Researcher: The target is rubredoxin: MIKTVTMYSVVCDRCGKTFIDEFNGIGAWLDEGTAKEQAMESEWAEIGDKHYCPDCYEFDDELDEYVPKKKGGSNERA
The starting nanobody, numbered sequentially along its chain, is: QVQLQESGGGLVQAGGSLRLSCAASGSTSSIIAMGWYRQAPGKEREFVAGIFRSGRANYADSVKGRFTISRDNAKNTVYLQMNSLKPEDTAVYYCAVTTSIRPGLGLDSERFYDYWGQGTQVTVSS

Computed backbone of the complex, before any changes:
Amino acid sequence: MIKTVTMYSVVCDRCGKTFIDEFNGIGAWLDEGTAKEQAMESEWAEIGDKHYCPDCYEFDDELDEYVPKKKGGSNERA
Amino acid sequence: QVQLQESGGGLVQAGGSLRLSCAASGSTSSIIAMGWYRQAPGKEREFVAGIFRSGRANYADSVKGRFTISRDNAKNTVYLQMNSLKPEDTAVYYCAVTTSIRPGLGLDSERFYDYWGQGTQVTVSS
């Protein structure tokens, strides 16, 4: 029998990068909590309802918290 | 939204054992970690034990070798087996969970957890 399954990936909401475990190349999990735990081990962050890779968030000393990096002004080119 | 319900607290003689349970309900599919904290009268709340969905666990030094944390992911329930109980273990024990990926924080940080239970009293008599 061949069966379709739903899987979960963690994707950066700023840059669109998909989290992939560098050790085994796995980028999707059957269980949402496991996907999030694996991304957390690789320094990914959840801020609000969104997810960010290590390159797309920063620590804000004034707020004493992590925040998404800004896309810049009216001329954001990434 | 996650709701937490602790159970299993009570009065026990020193040297005895208790098993605490905490059942999570609501939006439980994204729970990453679950933990136990305790607060004795006149003291600050302190970390006891925590466990990731993977089964990786951490313990406060004061309970290592005596307490065991475990979880049943299918039931979204965390357990704390407390053996060789001492009067200093007397406290209100709180269950906590996180569903959020939190950078720079670990199982032993209160800010790591999003949701907290109401607590269950454990009293150890000498």
């Amino acid at each position: 029998m061949i069966k379709t399954v739903t899987m979960y990936s963690v994707v950066c909401d700023r840059c669109g990068k998909t989290f992939i475990d560098e050790f085994n190349g796995i980028g999707a999990w059957l269980d949402e909590g496991t996907a999030k735990e694996q991304a957390m081990e690789s320094e990914w962050a959840e801020i609000g309802d969104k997810h960010y890779c290590p390159d797309c968030y920063e620590f804000d000393d004034e707020l004493d918290e992590y925040v998404p990096k800004k896309k810049g002004g009216s001329n954001e080119r990434a | 939204q996650v709701q937490l319900q602790e159970s299993g607290g009570g009065l026990v003689q020193a040297g005895g054992s208790l098993r605490l349970s905490c059942a999570a309900s609501g939006s439980t599919s994204s729970i990453i970690a679950m933990g136990w904290y305790r607060q004795a009268p006149g003291k600050e709340r302190e970390f006891v034990a925590g466990i990731f969905r993977s089964g990786r666990a951490n313990y406060a030094d004061s309970v290592k070798g005596r307490f065991t944390i475990s979880r049943d992911n299918a039931k979204n329930t965390v357990y704390l087996q407390m053996n060789s109980l001492k009067p200093e273990d007397t406290a209100v024990y709180y269950c906590a969970v996180t569903t959020s990926i939190r950078p720079g924080l670990g199982l032993d940080s209160e800010r790591f957890y999003d949701y907290w239970g109401q607590g269950t009293q454990v009293t150890v008599s000498s």

Modeller: Every structure and outcome here comes from prediction, and none from a binding measurement.

Researcher: The first round is Ser100Thr, in the nanobody's CDR3 loop, where serine only grazes the target's Lys36 and Glu46. What happens?

Modeller: Predicted binding is improved, so the mutation enters the parent sequence, the best design so far. Threonine rests against Glu46. Its extra methyl group probably adds packing and steadies the loop.

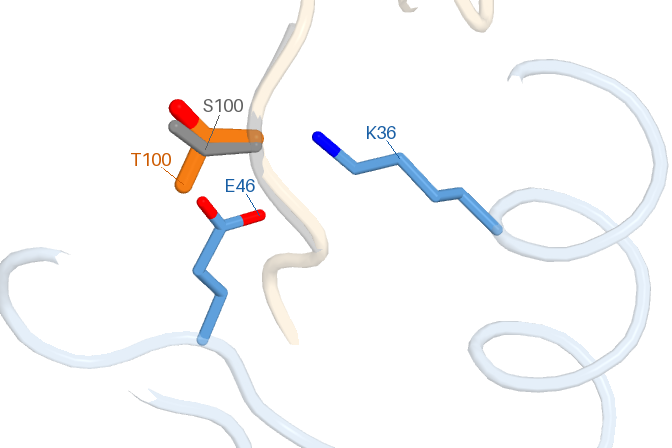
Ser100Thr beside Lys36 and Glu46, with the old side chain gray, the new one orange and target residues blue. In every panel, a dashed line is a polar contact in that particular model; the text counts only contacts that most of the models share.

Researcher: And Arg53Tyr, in CDR2? Arginine lies against the target's Asp31 and Gly33, with a salt bridge to Asp31 and a backbone hydrogen bond to Glu37.

Modeller: That is predicted to weaken binding greatly. Tyrosine keeps only the packing on Asp31, and a neutral ring likely cannot replace the charge pairing.

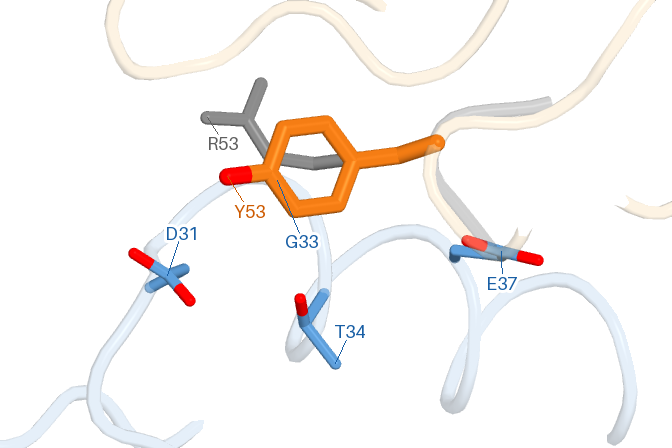
Arg53Tyr with target Asp31, Gly33, Thr34 and Glu37.

Researcher: In CDR1, Ser29 hydrogen-bonds to the target's Glu32, and its backbone pairs with that of Gly33. What about Ser29Ile?

Modeller: It ranks far lower, and the complex has no reliable predicted arrangement. Isoleucine lacks the hydroxyl and may crowd this close, polar contact.

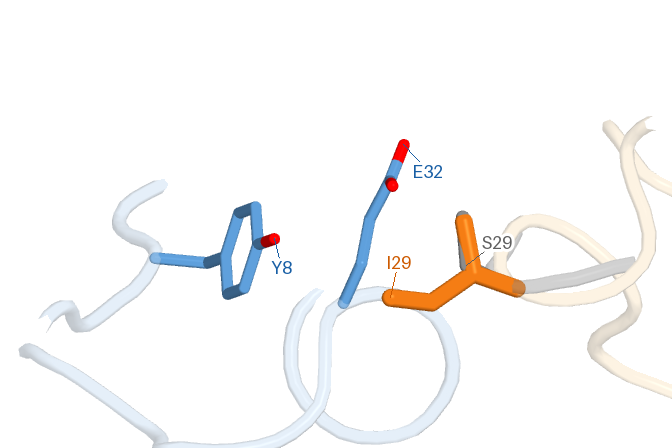
Ser29Ile laid onto the earlier design's pose, near target Tyr8 and Glu32.

Researcher: Arg102, in CDR3, just brushes the target's Met40. How does Arg102Ser fare?

Modeller: Predicted binding is reduced. Serine brushes Met40 too, so the contacts don't explain it. Losing positive charge near an acidic target may matter.

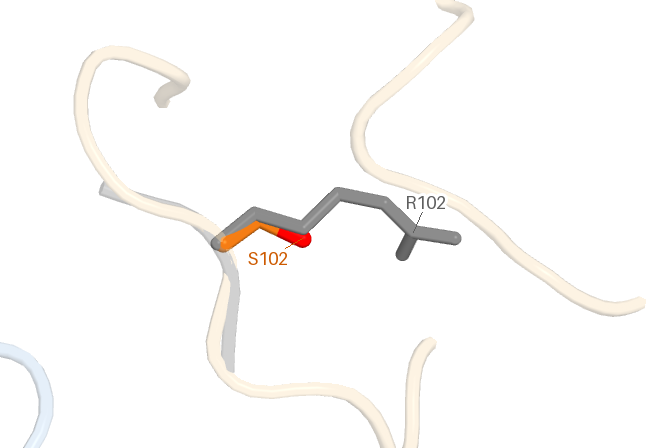
Arg102Ser, with no target residue close enough to be drawn.

Researcher: Its neighbour Pro103 sits against the target's Ala45, Tyr57 and Tyr66. What does Pro103Ser do?

Modeller: It is predicted to be strongly deleterious, leaving the nanobody's placement uncertain. Proline offers a nonpolar ring and restricts the backbone, and serine probably gives up both advantages.

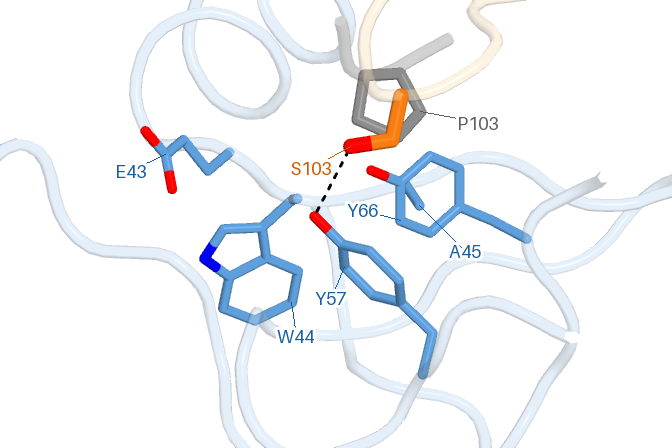
Pro103Ser with target Glu43, Trp44, Ala45, Tyr57 and Tyr66.

Researcher: Further along CDR3, Arg111 has marginal contact with the target's Asp64. What if its charge is reversed with Arg111Glu?

Modeller: The variant is predicted to bind more weakly. Glutamate makes no lasting contact with the target, whose acidic surface plausibly favors a positive charge here.

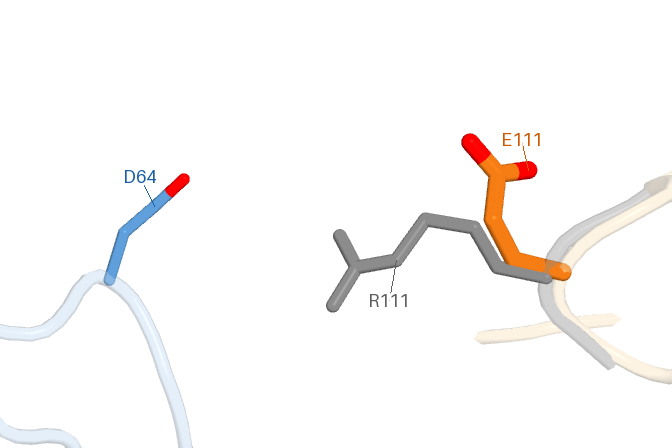
Arg111Glu near target Asp64.

Researcher: And Arg111His, replacing that same arginine near Asp64?

Modeller: It also ranks lower than the parent sequence, again with no persistent target contact. Histidine is mostly uncharged, so losing arginine's charge or reach could explain both results.

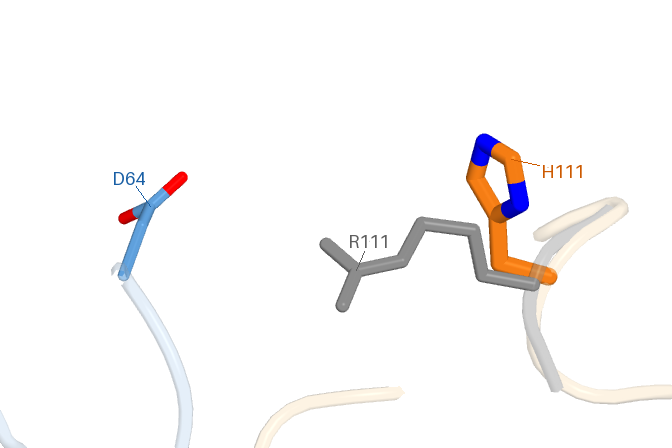
Arg111His near target Asp64.

Researcher: The nanobody's Thr100 rests on the target's Glu46. What comes of Thr100Arg?

Modeller: Predicted binding is reduced. Yet arginine keeps that packing, forms salt bridges with the target's Glu46 and Asp49, and hydrogen-bonds to the Gly48 backbone. The contacts don't account for the drop. Perhaps exposed salt bridges repay too little for immobilizing a long side chain.

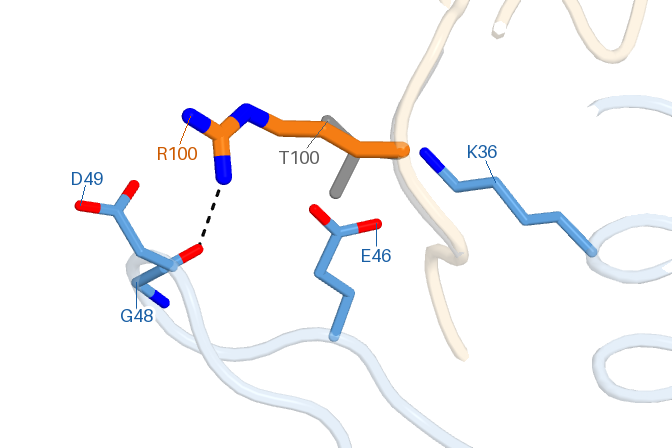
Thr100Arg with target Lys36, Glu46, Gly48 and Asp49.

Researcher: What about Arg53His, replacing the CDR2 arginine that pairs with the target's Asp31 and touches Gly33 and Glu37?

Modeller: It is predicted to weaken binding. Histidine hydrogen-bonds to Asp31 and lies against Asp31, Gly33 and Thr34. Elsewhere, the nanobody's Arg56 gains a salt bridge to Glu37, while Ser29 loses its backbone bond to Gly33. As with tyrosine, the missing salt bridge to Asp31 is a likely cost.

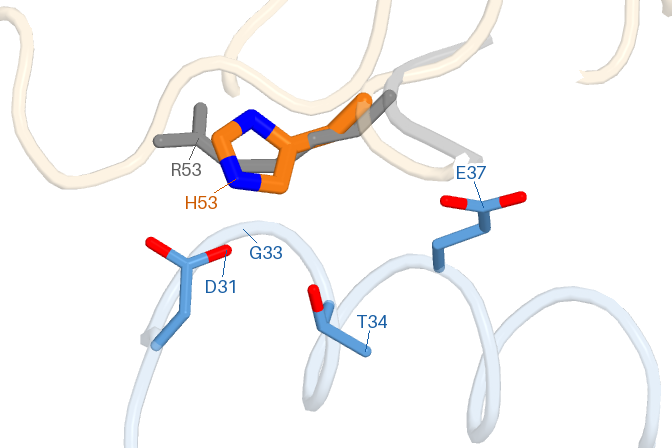
Arg53His with target Asp31, Gly33, Thr34 and Glu37.

Researcher: Phe112, in CDR3, leans on the target's Met40. How does Phe112Leu compare?

Modeller: It is predicted to bind more tightly and joins Thr100 in the parent sequence. Leucine still meets Met40, and the nanobody's Pro103 gains contact with the target's Glu43. A smaller hydrophobic side chain may let the loop settle more closely.

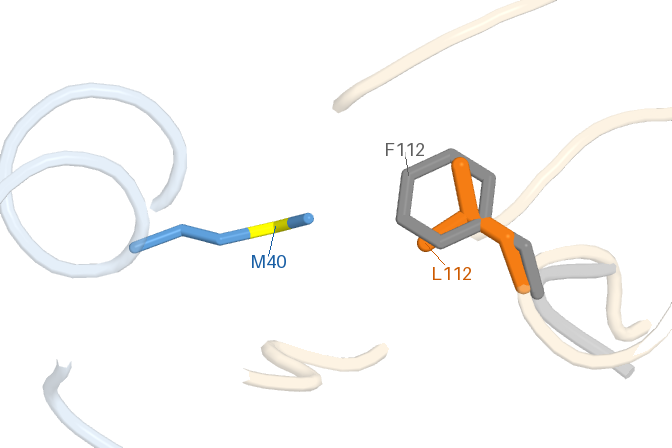
Phe112Leu beside target Met40.

Researcher: Thr99, also in CDR3, makes a backbone hydrogen bond to the target's Lys36. What does Thr99Val change?

Modeller: Predicted binding is essentially unchanged, so threonine stays. The backbone bond survives, and the nanobody's Arg56 picks up a salt bridge to Glu37. Valine has much the same shape, which suggests the hydroxyl is dispensable.

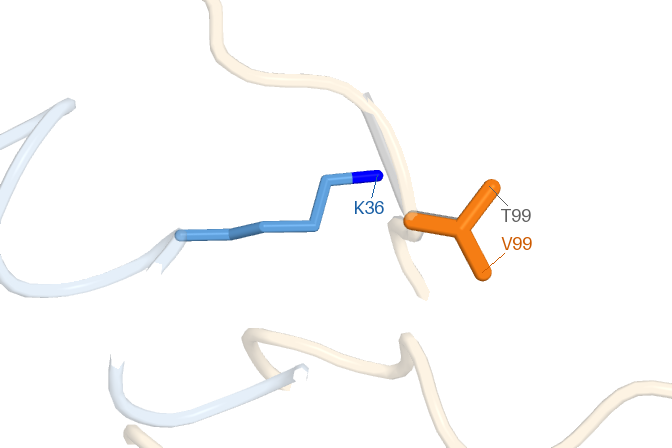
Thr99Val beside target Lys36.

Researcher: Ile101, in CDR3, nestles against the target's Lys36, Ala39, Met40, Ala45 and Glu46, with backbone hydrogen bonds to Glu46. What about Ile101Met?

Modeller: It is predicted to strengthen binding and is carried into the parent sequence. Methionine keeps all those contacts and also reaches the target's Val10, Trp44 and His51, although the nanobody's Pro103 loses touch with Tyr57 and Tyr66. The longer, flexible chain probably fills the pocket between the target's helix and strands more completely.

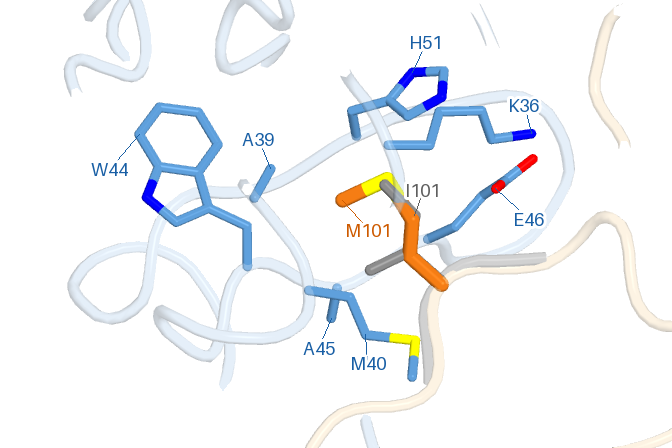
Ile101Met among target Lys36, Ala39, Met40, Trp44, Ala45, Glu46 and His51.

Researcher: In CDR2, Arg56 has a salt bridge to the target's Glu41. How does Arg56Val rank?

Modeller: It ranks much lower, with no trustworthy docked position. Valine is short and uncharged, so it presumably leaves this acidic end of the helix without a partner.

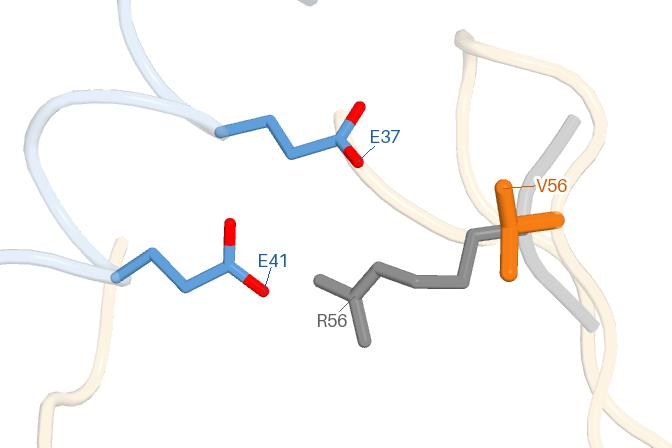
Arg56Val laid onto the earlier design's pose, near target Glu37 and Glu41.

Researcher: The nanobody's Pro103 now lies against the target's Glu43, Trp44 and Ala45. What happens with Pro103Val?

Modeller: Predicted binding is sharply reduced. Valine contacts Ala45, Tyr57 and Tyr66, while the nanobody's Ser29 loses its hydrogen bond to Glu32 and Met101 its packing on Glu46. Nonpolar character alone seems insufficient, pointing to proline's hold on the loop's shape.

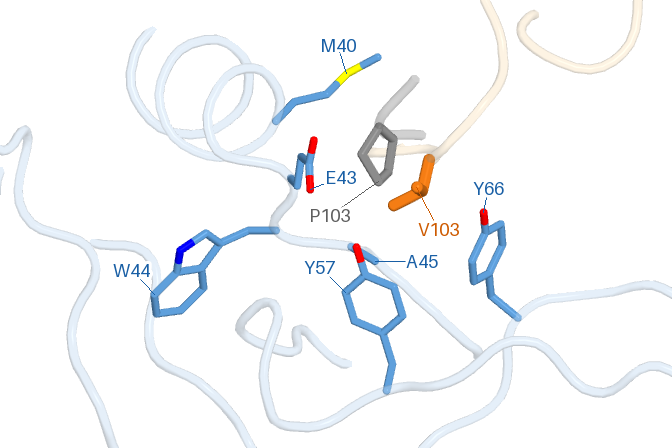
Pro103Val with target Met40, Glu43, Trp44, Ala45, Tyr57 and Tyr66.

Researcher: And Thr100Asn, where the nanobody's threonine sits on the target's Glu46?

Modeller: It is predicted to be deleterious, though asparagine still sits on Glu46. Threonine outranks serine, arginine and asparagine here, possibly because its compact side chain, branched next to the backbone, best supports the loop.

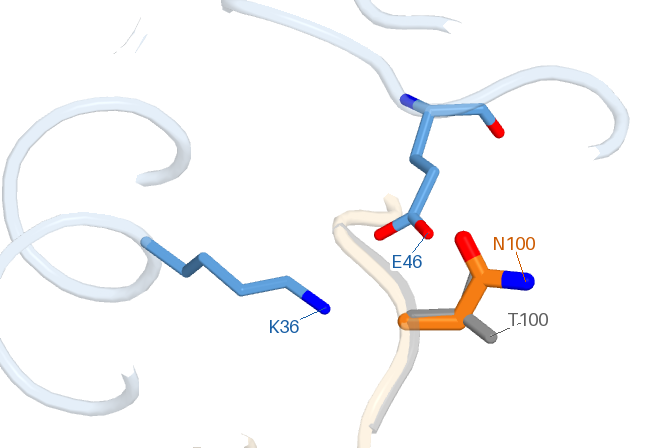
Thr100Asn beside target Lys36 and Glu46.

Researcher: What does Pro103Glu do, replacing the proline against the target's Glu43, Trp44 and Ala45?

Modeller: The variant is predicted to bind far more weakly, and no dependable pose emerges. Like serine and valine, glutamate removes the backbone constraint, and its charge may also repel Glu43.

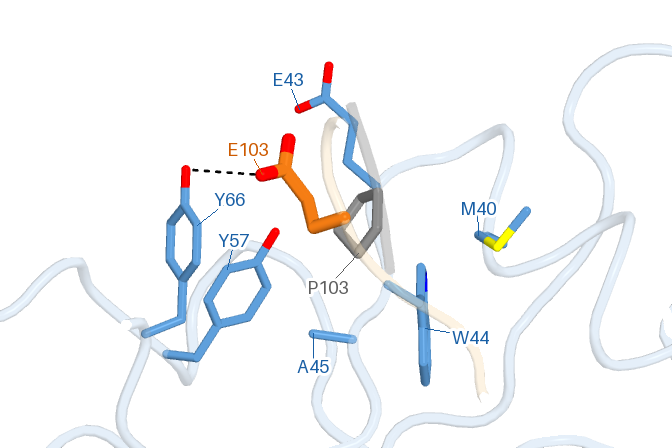
Pro103Glu with target Met40, Glu43, Trp44, Ala45, Tyr57 and Tyr66.

Researcher: Which design is best overall?

Modeller: The one combining Ser100Thr, Ile101Met and Phe112Leu. It ranks far higher than the start, with a confidently predicted interface: QVQLQESGGGLVQAGGSLRLSCAASGSTSSIIAMGWYRQAPGKEREFVAGIFRSGRANYADSVKGRFTISRDNAKNTVYLQMNSLKPEDTAVYYCAVTTTMRPGLGLDSERLYDYWGQGTQVTVSS

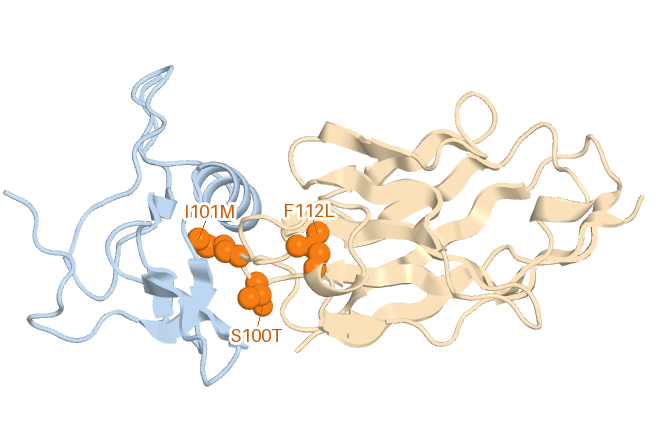
The whole final complex, target pale blue and nanobody pale orange, with side chains that differ from the start as orange spheres.

Researcher: So what does this target want from a binder?

Modeller: The predictions favor polar partners along its acidic helix. The nanobody's Ser29 bonds to the target's Glu32 and Gly33, Arg53 to Asp31, Ser54 to Glu37 and Arg56 to Glu41. Ser30, Ile32 and Phe52 add packing, though they and Ser54 are never varied.

In CDR3, they favor a long, flexible hydrophobic residue, Met101, in the pocket beside the target's Met40 and Trp44, with its backbone bonded to Glu46. Around it, they prefer compact threonine at 100, rigid proline at 103 and leucine over phenylalanine at 112, while 99 accepts threonine or valine.

They argue against replacing Pro103, putting a bulky nonpolar group at 29, or removing the nanobody's arginines at 53 and 56, or even the peripheral ones at 102 and 111. Adding positive charge is no general remedy, however, since arginine at 100 gains salt bridges and still ranks lower.